Tuning a minibinder against the histidine kinase TorS

The target, from the Gemmataceae hybrid sensory histidine kinase TorS, possibly a single domain of it: MSEAPGVLLIDPDPVERDRLRRELEERGWRVCVAEDAAAAVRLCEERPAEFRAAVVDLQLPGLQGARVLAGLGAVAPALARVAMSAGLAPYSVAAFRRLTRTPLLAKPVHAADLDSVLGELVAATV

The starting design, a 65-residue minibinder: SLTQKEKEEKEDEQLEDAFVYAVLAPEYSPEEKEFGRQGIEAYEKKDRKRVKEVVEEFLEFQDSQ

The predicted pose of the binder on its target:
């Protein structure tokens, strides 16, 4: 990566969010955080070239997780998107991945796994 | 550990996320959006059998494209 790629991290848990941001930054990502769907969409609208990927916690309050994924797809079609969730059942995980065509990682998410997935997605778009 | 009912509720919530995504995503066809709407309706009625039927029909539609 010739320039530090921007990643938007949407995670309501401040401890997990701060840990993931630090660990991704240590791996060379430039991370911007958003606490909710509206903030995430605004950032992508205002700064359309800044982000190569978004990492979305589906357990955002008020069903915002799926709404963030769809909203980001609408305003930033080239943006790679990765979902995270806790308490995943195998059937629903397989269904979600296939129905939405979106990678889904089980929490707790390890930064190495997220780095690998993000690297593949970002490379595929260039 | 979670009871069977709690596992089912988590599973259905995660399936609802996929249905909501399908309704809202601009890249999805009218047929995919309709599967999403049917899935949300089944979820709101707490009709677990119908939720899974919609998932399987939706997946079959996508596999046929």
């Amino acid at each position: 990566m010739s320039e530090a790629p921007g990643v938007l991290l949407i995670d309501p848990d401040p401890v997990e969010r701060d840990r993931l941001r630090r660990e991704l930054e240590e791996r060379g990502w430039r991370v911007c955080v958003a606490e909710d769907a509206a903030a995430a969409v605004r950032l992508c609208e205002e700064r359309p070239a800044e982000f190569r990927a978004a990492v979305v916690d589906l357990q955002l309050p008020g069903l915002q997780g799926a709404r963030v994924l769809a909203g980001l797809g609408a305003v930033a079609p080239a943006l790679a998107r990765v979902a995270m969730s806790a308490g995943l059942a195998p059937y629903s995980v397989a269904a979600f991945r296939r129905l939405t065509r979106t990678p889904l990682l089980a929490k707790p998410v390890h930064a190495a796994d997220l780095d690998s997935v993000l690297g593949e997605l970002v490379a595929a778009t260039v | 550990s979670l009871t069977q009912k709690e596992k089912e509720e988590k599973e259905d919530e995660q399936l609802e996320d996929a249905f909501v995504y399908a309704v809202l995503a601009p890249e999805y066809s009218p047929e995919e959006k309709e599967f999403g709407r049917q899935g949300i309706e089944a979820y709101e009625k707490k009709d677990r059998k119908r939720v899974k039927e919609v998932v399987e029909e939706f997946l079959e539609f996508q596999d046929s494209q």

The site combined target helices, carrying Ala66, Arg67, Ala70 and the stretch from Tyr91 to Thr100, with nearby loops and a strand bearing Arg81. The binder laid its first helix across this surface, while the following loop and the third helix met the target around Leu99. All structures and binding effects here were computed, and none was measured. A script chose the swaps, and each mutant was built on and compared with the best design so far, the current lead.

1. Y21E/A25L. The binder's Tyr21, in the first helix, rested on the target's Leu69, Ala70 and Thr100 and hydrogen-bonded to its Arg81. Ala25, in the binder's loop, only grazed target Ala70. With these swaps in place, the binder was predicted to hold the target far more loosely, and the starting design stayed the lead. No reliable bound arrangement emerged. Losing the aromatic ring or crowding the loop could each have been responsible.

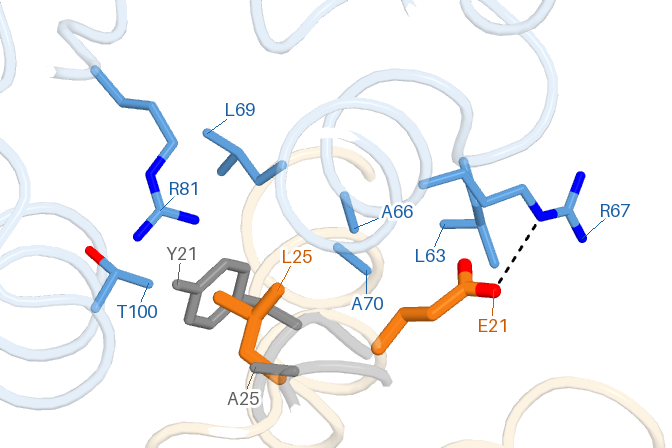
Y21E/A25L near target Leu69, Ala70, Arg81 and Thr100, with old side chains in gray, new ones in orange and target residues in blue. These views use one predicted model apiece and draw its polar contacts as dashes; the text goes by what most predictions agree on, which may be fewer bonds.

2. Y28H. The binder's loop residue Tyr28 lay against target Leu99 and Thr100 and hydrogen-bonded to their backbone. Against the current lead, the mutant was predicted to be weaker, and it was dropped. Histidine merely brushed Leu99. Its shorter side chain probably could not reach the backbone groups available to tyrosine.

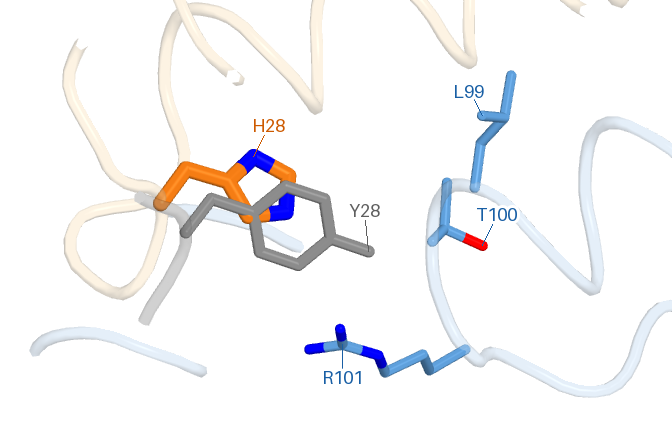
Y28H beside target Leu99, Thr100 and Arg101.

3. A25W/L59Y. The binder's Ala25 sat at the edge of target Ala70, and its Leu59, in the third helix, leaned on target Arg98 and Leu99. In the computational screen, the pair was predicted to weaken binding greatly, so neither was kept. The complex could not be modelled with confidence. Both swaps added large rings, which suggested crowding without showing where.

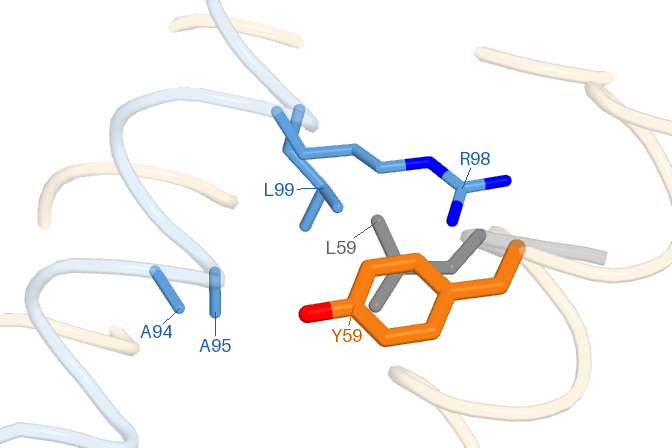
L59Y with target Ala94, Ala95, Arg98 and Leu99.

4. L15M/A25I. The binder's Leu15, in the first helix, touched target Tyr91 and Ser92, while its Ala25 hardly reached target Ala70. The computed verdict was that this mutant bound much more weakly, and the lead stood. Again the models gave no dependable placement. Methionine is usually a mild replacement for leucine, so I suspected the larger residue at 25, though the swaps were not separated.

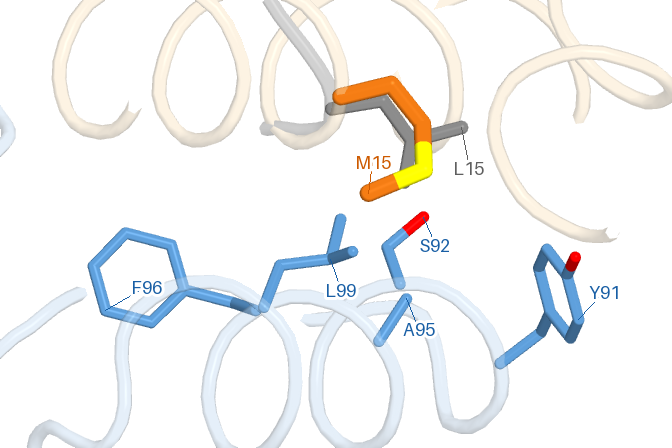
L15M among target Tyr91, Ser92, Ala95 and Phe96.

5. L24E. The binder's Leu24, at the end of the first helix, lay against target Arg67 and Ala70. Once this swap was adopted, the binder was predicted to grip more tightly, and the mutant became the current lead. Glutamate kept the contact with Arg67 and added a salt bridge to it. That charge pairing apparently outweighed losses elsewhere: binder Glu27's salt bridge to target Arg81, and binder Tyr28's hydrogen bond to the target backbone at Thr100.

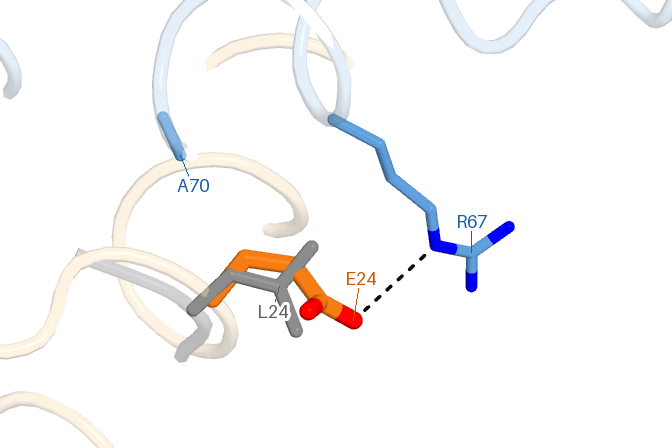
L24E next to target Arg67 and Ala70.

6. E11F/L15H. In the current lead's first helix, Glu11 touched target Ala89 and Tyr91, and Leu15 touched target Tyr91 and Ser92. Next to that lead, the mutant's predicted binding was far weaker, and it was discarded. Both new residues kept the same neighbors, and binder Phe11 even gained a backbone hydrogen bond to Ser92. The contacts did not explain the drop, although a polar histidine may have suited the spot less well than leucine.

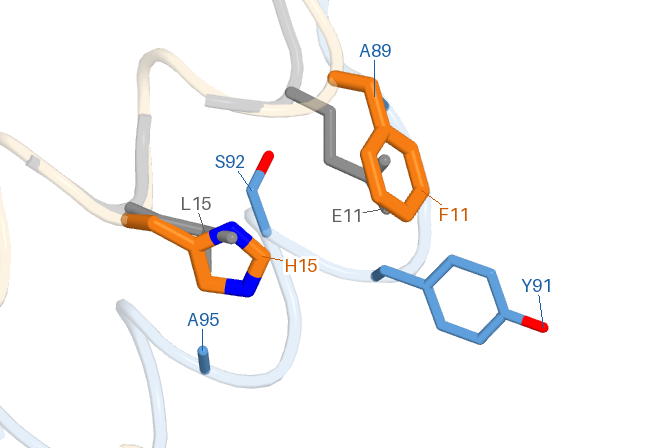
E11F/L15H with target Ala89, Tyr91, Ser92 and Ala95.

7. Y21Q. This swap replaced only the binder's Tyr21, which spanned target Leu69, Ala70 and Thr100 and hydrogen-bonded to Arg81. The screen predicted weaker binding, leaving the lead unchanged. Glutamine still touched Leu69 and Thr100 but lost Ala70 and the bond to Arg81. Gains elsewhere, including the return of binder Glu27's salt bridge to Arg81, did not compensate. Tyrosine probably fitted because it offered a broad nonpolar face and a polar tip together.

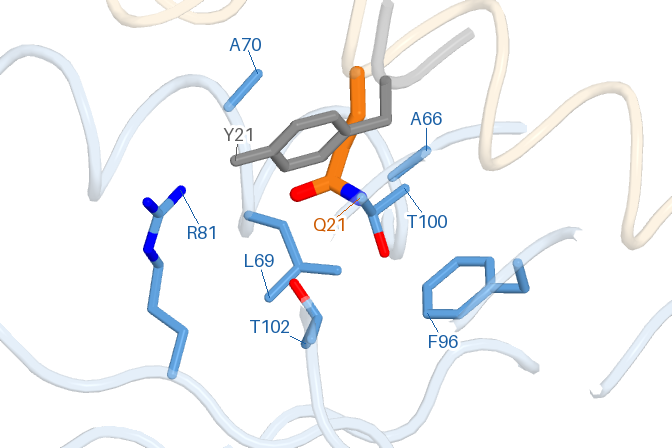
Y21Q among target Leu69, Ala70, Arg81 and Thr100.

8. Q14V/Q62R. The binder's Gln14, in the first helix, touched target Leu88 and Ser92 and hydrogen-bonded to Ser92 and the backbone of Gly87 and Ala89. Its Gln62, in the third helix, skimmed target Arg98, Leu99 and Arg101. The models suggested that the pair strengthened binding, and both swaps entered the current lead. Val14 gave up the hydrogen bonds but settled against Leu88, Ser92 and the target's Phe96. Arg62 hydrogen-bonded to the Arg98 backbone, despite the like charge of Arg101 nearby. Nonpolar packing, the new backbone bond or both may have offset the losses, which included binder Leu15's contact with target Tyr91 and binder Asp17's with Phe96.

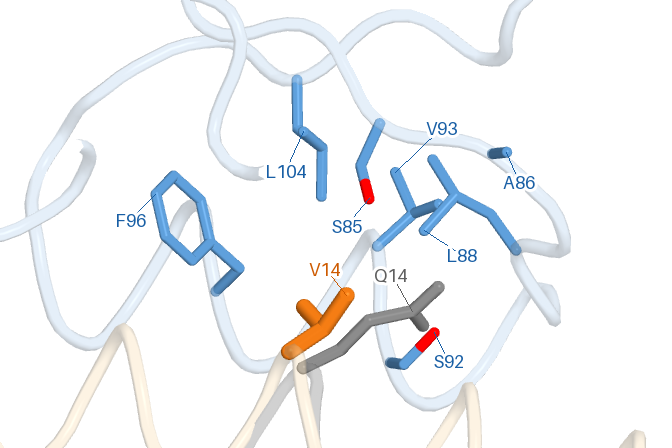
Q14V with target Leu88, Ser92 and Phe96.

9. D17N/A25V. The binder's Asp17, midway along the first helix, touched target Leu58 and Ala66, and its Ala25 still only skirted target Ala70. With both swaps made, the binder was expected to bind about as before, so the lead was retained. Asn17 added a hydrogen bond to the Ala66 backbone and Val25 made firmer contact with Ala70, but binder Pro26 came away from target Ala74. These changes may have cancelled out. Valine evidently could be accommodated at 25, at least alongside Asn17.

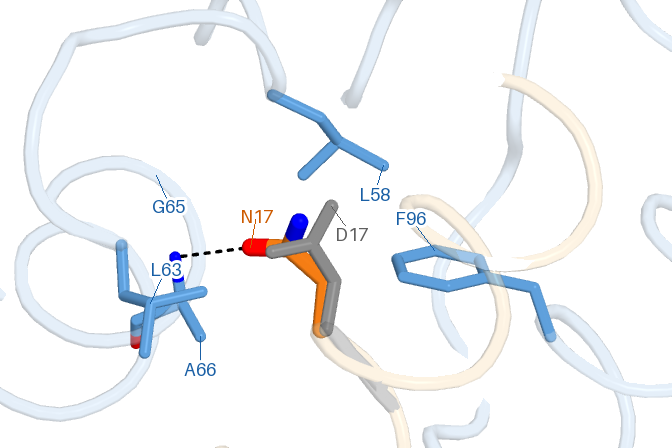
D17N near target Leu58, Leu63 and Ala66.

10. A25S. Here the binder's Ala25, with its glancing contact on target Ala70, was changed alone. Compared with the current lead, the mutant was computed to be roughly equivalent and was not taken forward. Serine made the same marginal contact. A small side chain here seemed to contribute little, whether polar or not.

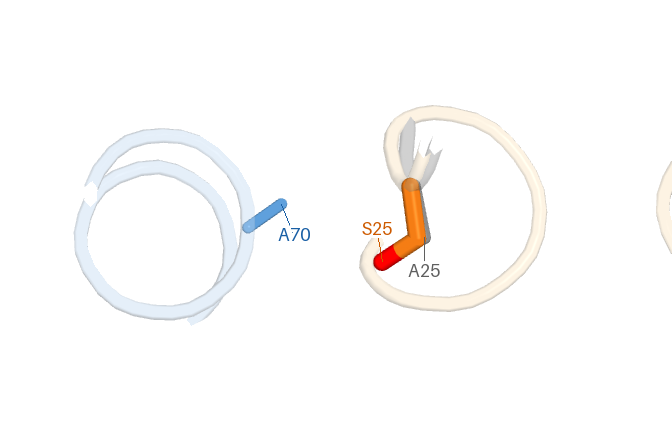
A25S beside target Ala70.

11. L59Y/R62Y. In the binder's third helix, Leu59 rested on target Arg98 and Leu99, and Arg62 hydrogen-bonded to the Arg98 backbone. The screen predicted a large loss of binding, and the mutant was set aside. Tyr59 additionally reached target Ala95, but Tyr62 touched Arg98 without the hydrogen bond, and binder Val55 lost contact with Leu99. The rings may have disturbed the helix's fit. L59Y had now appeared in two much poorer mutants, though never alone.

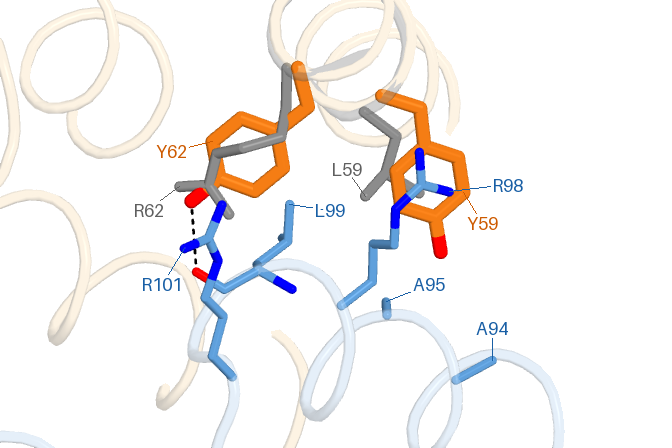
L59Y/R62Y with target Ala95, Arg98, Leu99 and Arg101.

12. E16F/Y21E. The binder's Glu16, in the first helix, touched the target's loop residue Leu63, and its Tyr21 covered target Leu69, Ala70 and Thr100 while bonding to Arg81. Carrying these swaps, the binder was predicted to bind far more loosely, and the lead held. Phe16 found no stable partner. Glu21 kept Thr100 and hydrogen-bonded to target Thr102 but lost its other contacts, and the binder's Glu24 and Tyr28 also shifted their hold. Since Y21Q alone had been predicted to hurt, the missing tyrosine was a likely contributor.

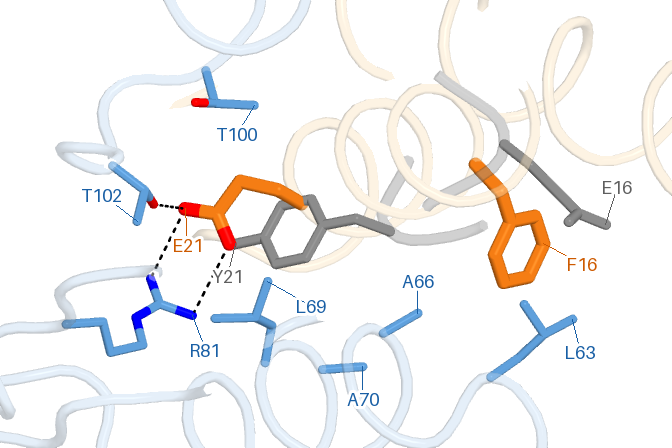
E16F/Y21E with target Leu63, Leu69, Ala70, Arg81, Thr100 and Thr102.

13. R62E. The binder's Arg62 hydrogen-bonded to the backbone of target Arg98 while sitting close to the positive charge of target Arg101. Set against the current lead, the charge reversal was predicted to be weaker, so arginine stayed. Glutamate did form a salt bridge with Arg101, but it could not donate a hydrogen bond to the backbone. That bond appeared to be worth more than matching the neighboring charge.

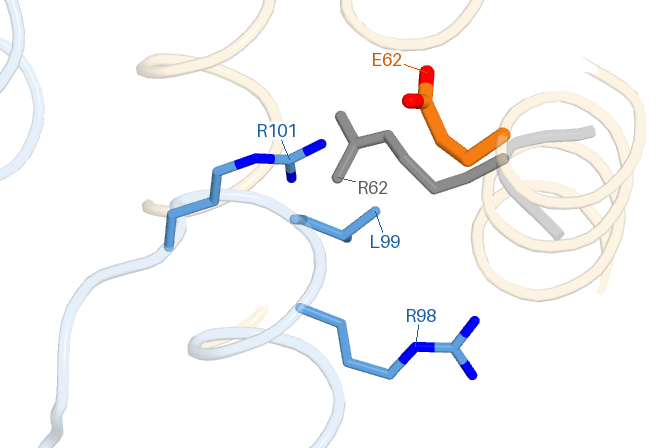
R62E near target Arg98, Leu99 and Arg101.

14. E16Y/D17S. The binder's Glu16 lay against target Leu63, and its Asp17 against target Leu58 and Ala66. In the screen, these swaps were predicted to strengthen binding, and the mutant took over as the current lead. Tyr16 rested on Leu63, while Ser17 kept only Leu58. Nearby, binder Glu13 gained a hydrogen bond to target Gln59 and a contact with Leu63, and binder Leu15 returned to target Tyr91. Removing acids from beside the leucines may have helped. However, the earlier mutants carrying Asn17 or Phe16 had not improved, so charge removal was no guarantee, and neither swap could be credited alone.

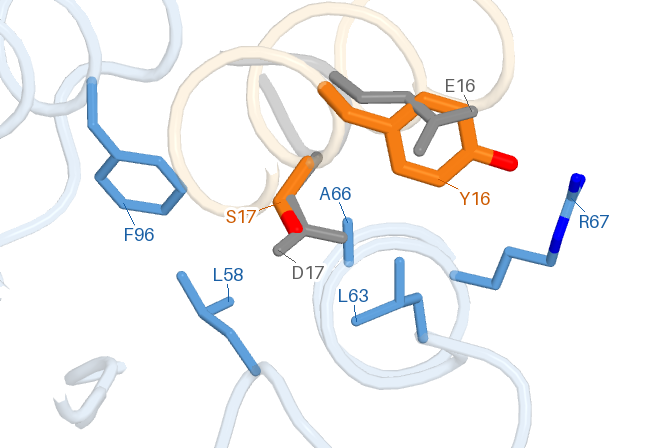
E16Y/D17S with target Leu58, Leu63 and Ala66.

15. A18K/F58L. The binder's Ala18, in the first helix, sat against target Phe96 and Leu99, and its Phe58, in the third, also met Leu99. My reading of the predictions was that the pair weakened binding severely, and it went no further. No convincing complex was found. A long, charged lysine probably fitted badly on this nonpolar patch, although shrinking Phe58 could also have loosened the packing.

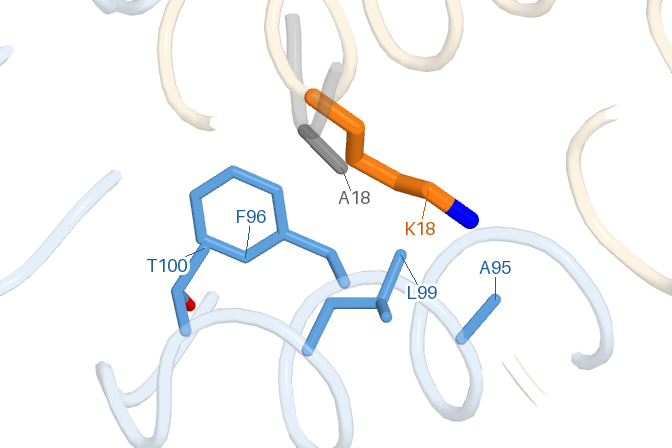
A18K with target Ala95, Phe96, Leu99 and Thr100.

16. V14W/E24M. In the current lead, Val14 touched target Ser92 and Phe96, and Glu24 formed its salt bridge with target Arg67. After these swaps, the binder was predicted to bind much more loosely, and the lead was kept. Trp14 spread onto target Leu58, Ser85, Leu88 and Leu104 as well, but the binder's Lys10, Glu13 and Ser17 lost their links to target Gly87, Gln59 and Leu58, respectively. Met24 touched Arg67 and Ala70 with no salt bridge. The large ring may have displaced its neighbors, adding to the likely cost of losing the charge pair.

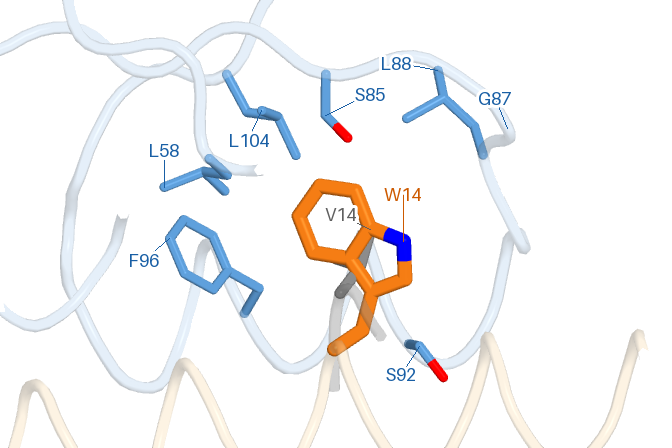
V14W among target Leu58, Ser85, Leu88, Ser92, Phe96 and Leu104.

The best design overall was mutant 14, carrying Q14V/E16Y/D17S/L24E/Q62R. It was predicted to bind far better than the start, with a confidently modelled interface.

Its sequence: SLTQKEKEEKEDEVLYSAFVYAVEAPEYSPEEKEFGRQGIEAYEKKDRKRVKEVVEEFLEFRDSQ

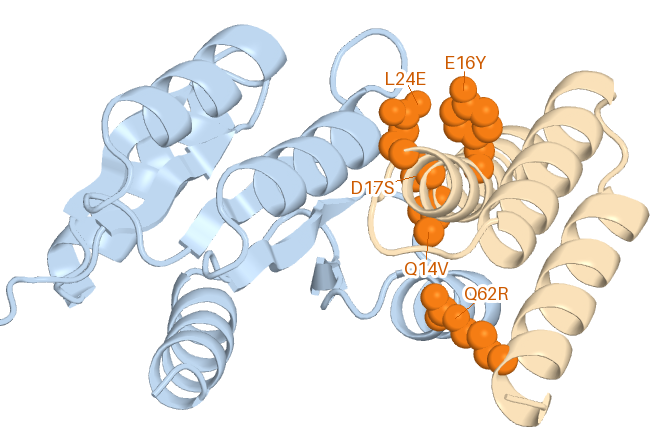
The whole final complex, with the target in pale blue, the binder in pale orange and side chains that differ from the start as orange spheres.

The predictions favored a binder that covered the target's nonpolar surface and made well-placed polar contacts around it. Single swaps gave the clearest guidance: tyrosine at binder position 21 for target Leu69, Ala70, Thr100 and Arg81, glutamate at 24 for target Arg67, and tyrosine at 28 for the backbone of target Leu99. At 62, arginine bonded to the target backbone was preferred over glutamate paired with target Arg101.

Paired swaps gave softer support to valine at binder position 14 against target Phe96, and to tyrosine at 16 and serine at 17 by target Leu63 and Leu58. They also favored keeping the binder's Leu15 on target Tyr91 and Ser92, and its Ala18, Phe58 and Leu59 around target Leu99. Position 25 tolerated alanine, serine or valine. The things to avoid, judging by the models, were shorter polar replacements for Tyr21 or Tyr28 and, less certainly, lysine at 18, residues larger than valine at 25, and big rings at 14 or 59, even where those rings touched more of the target.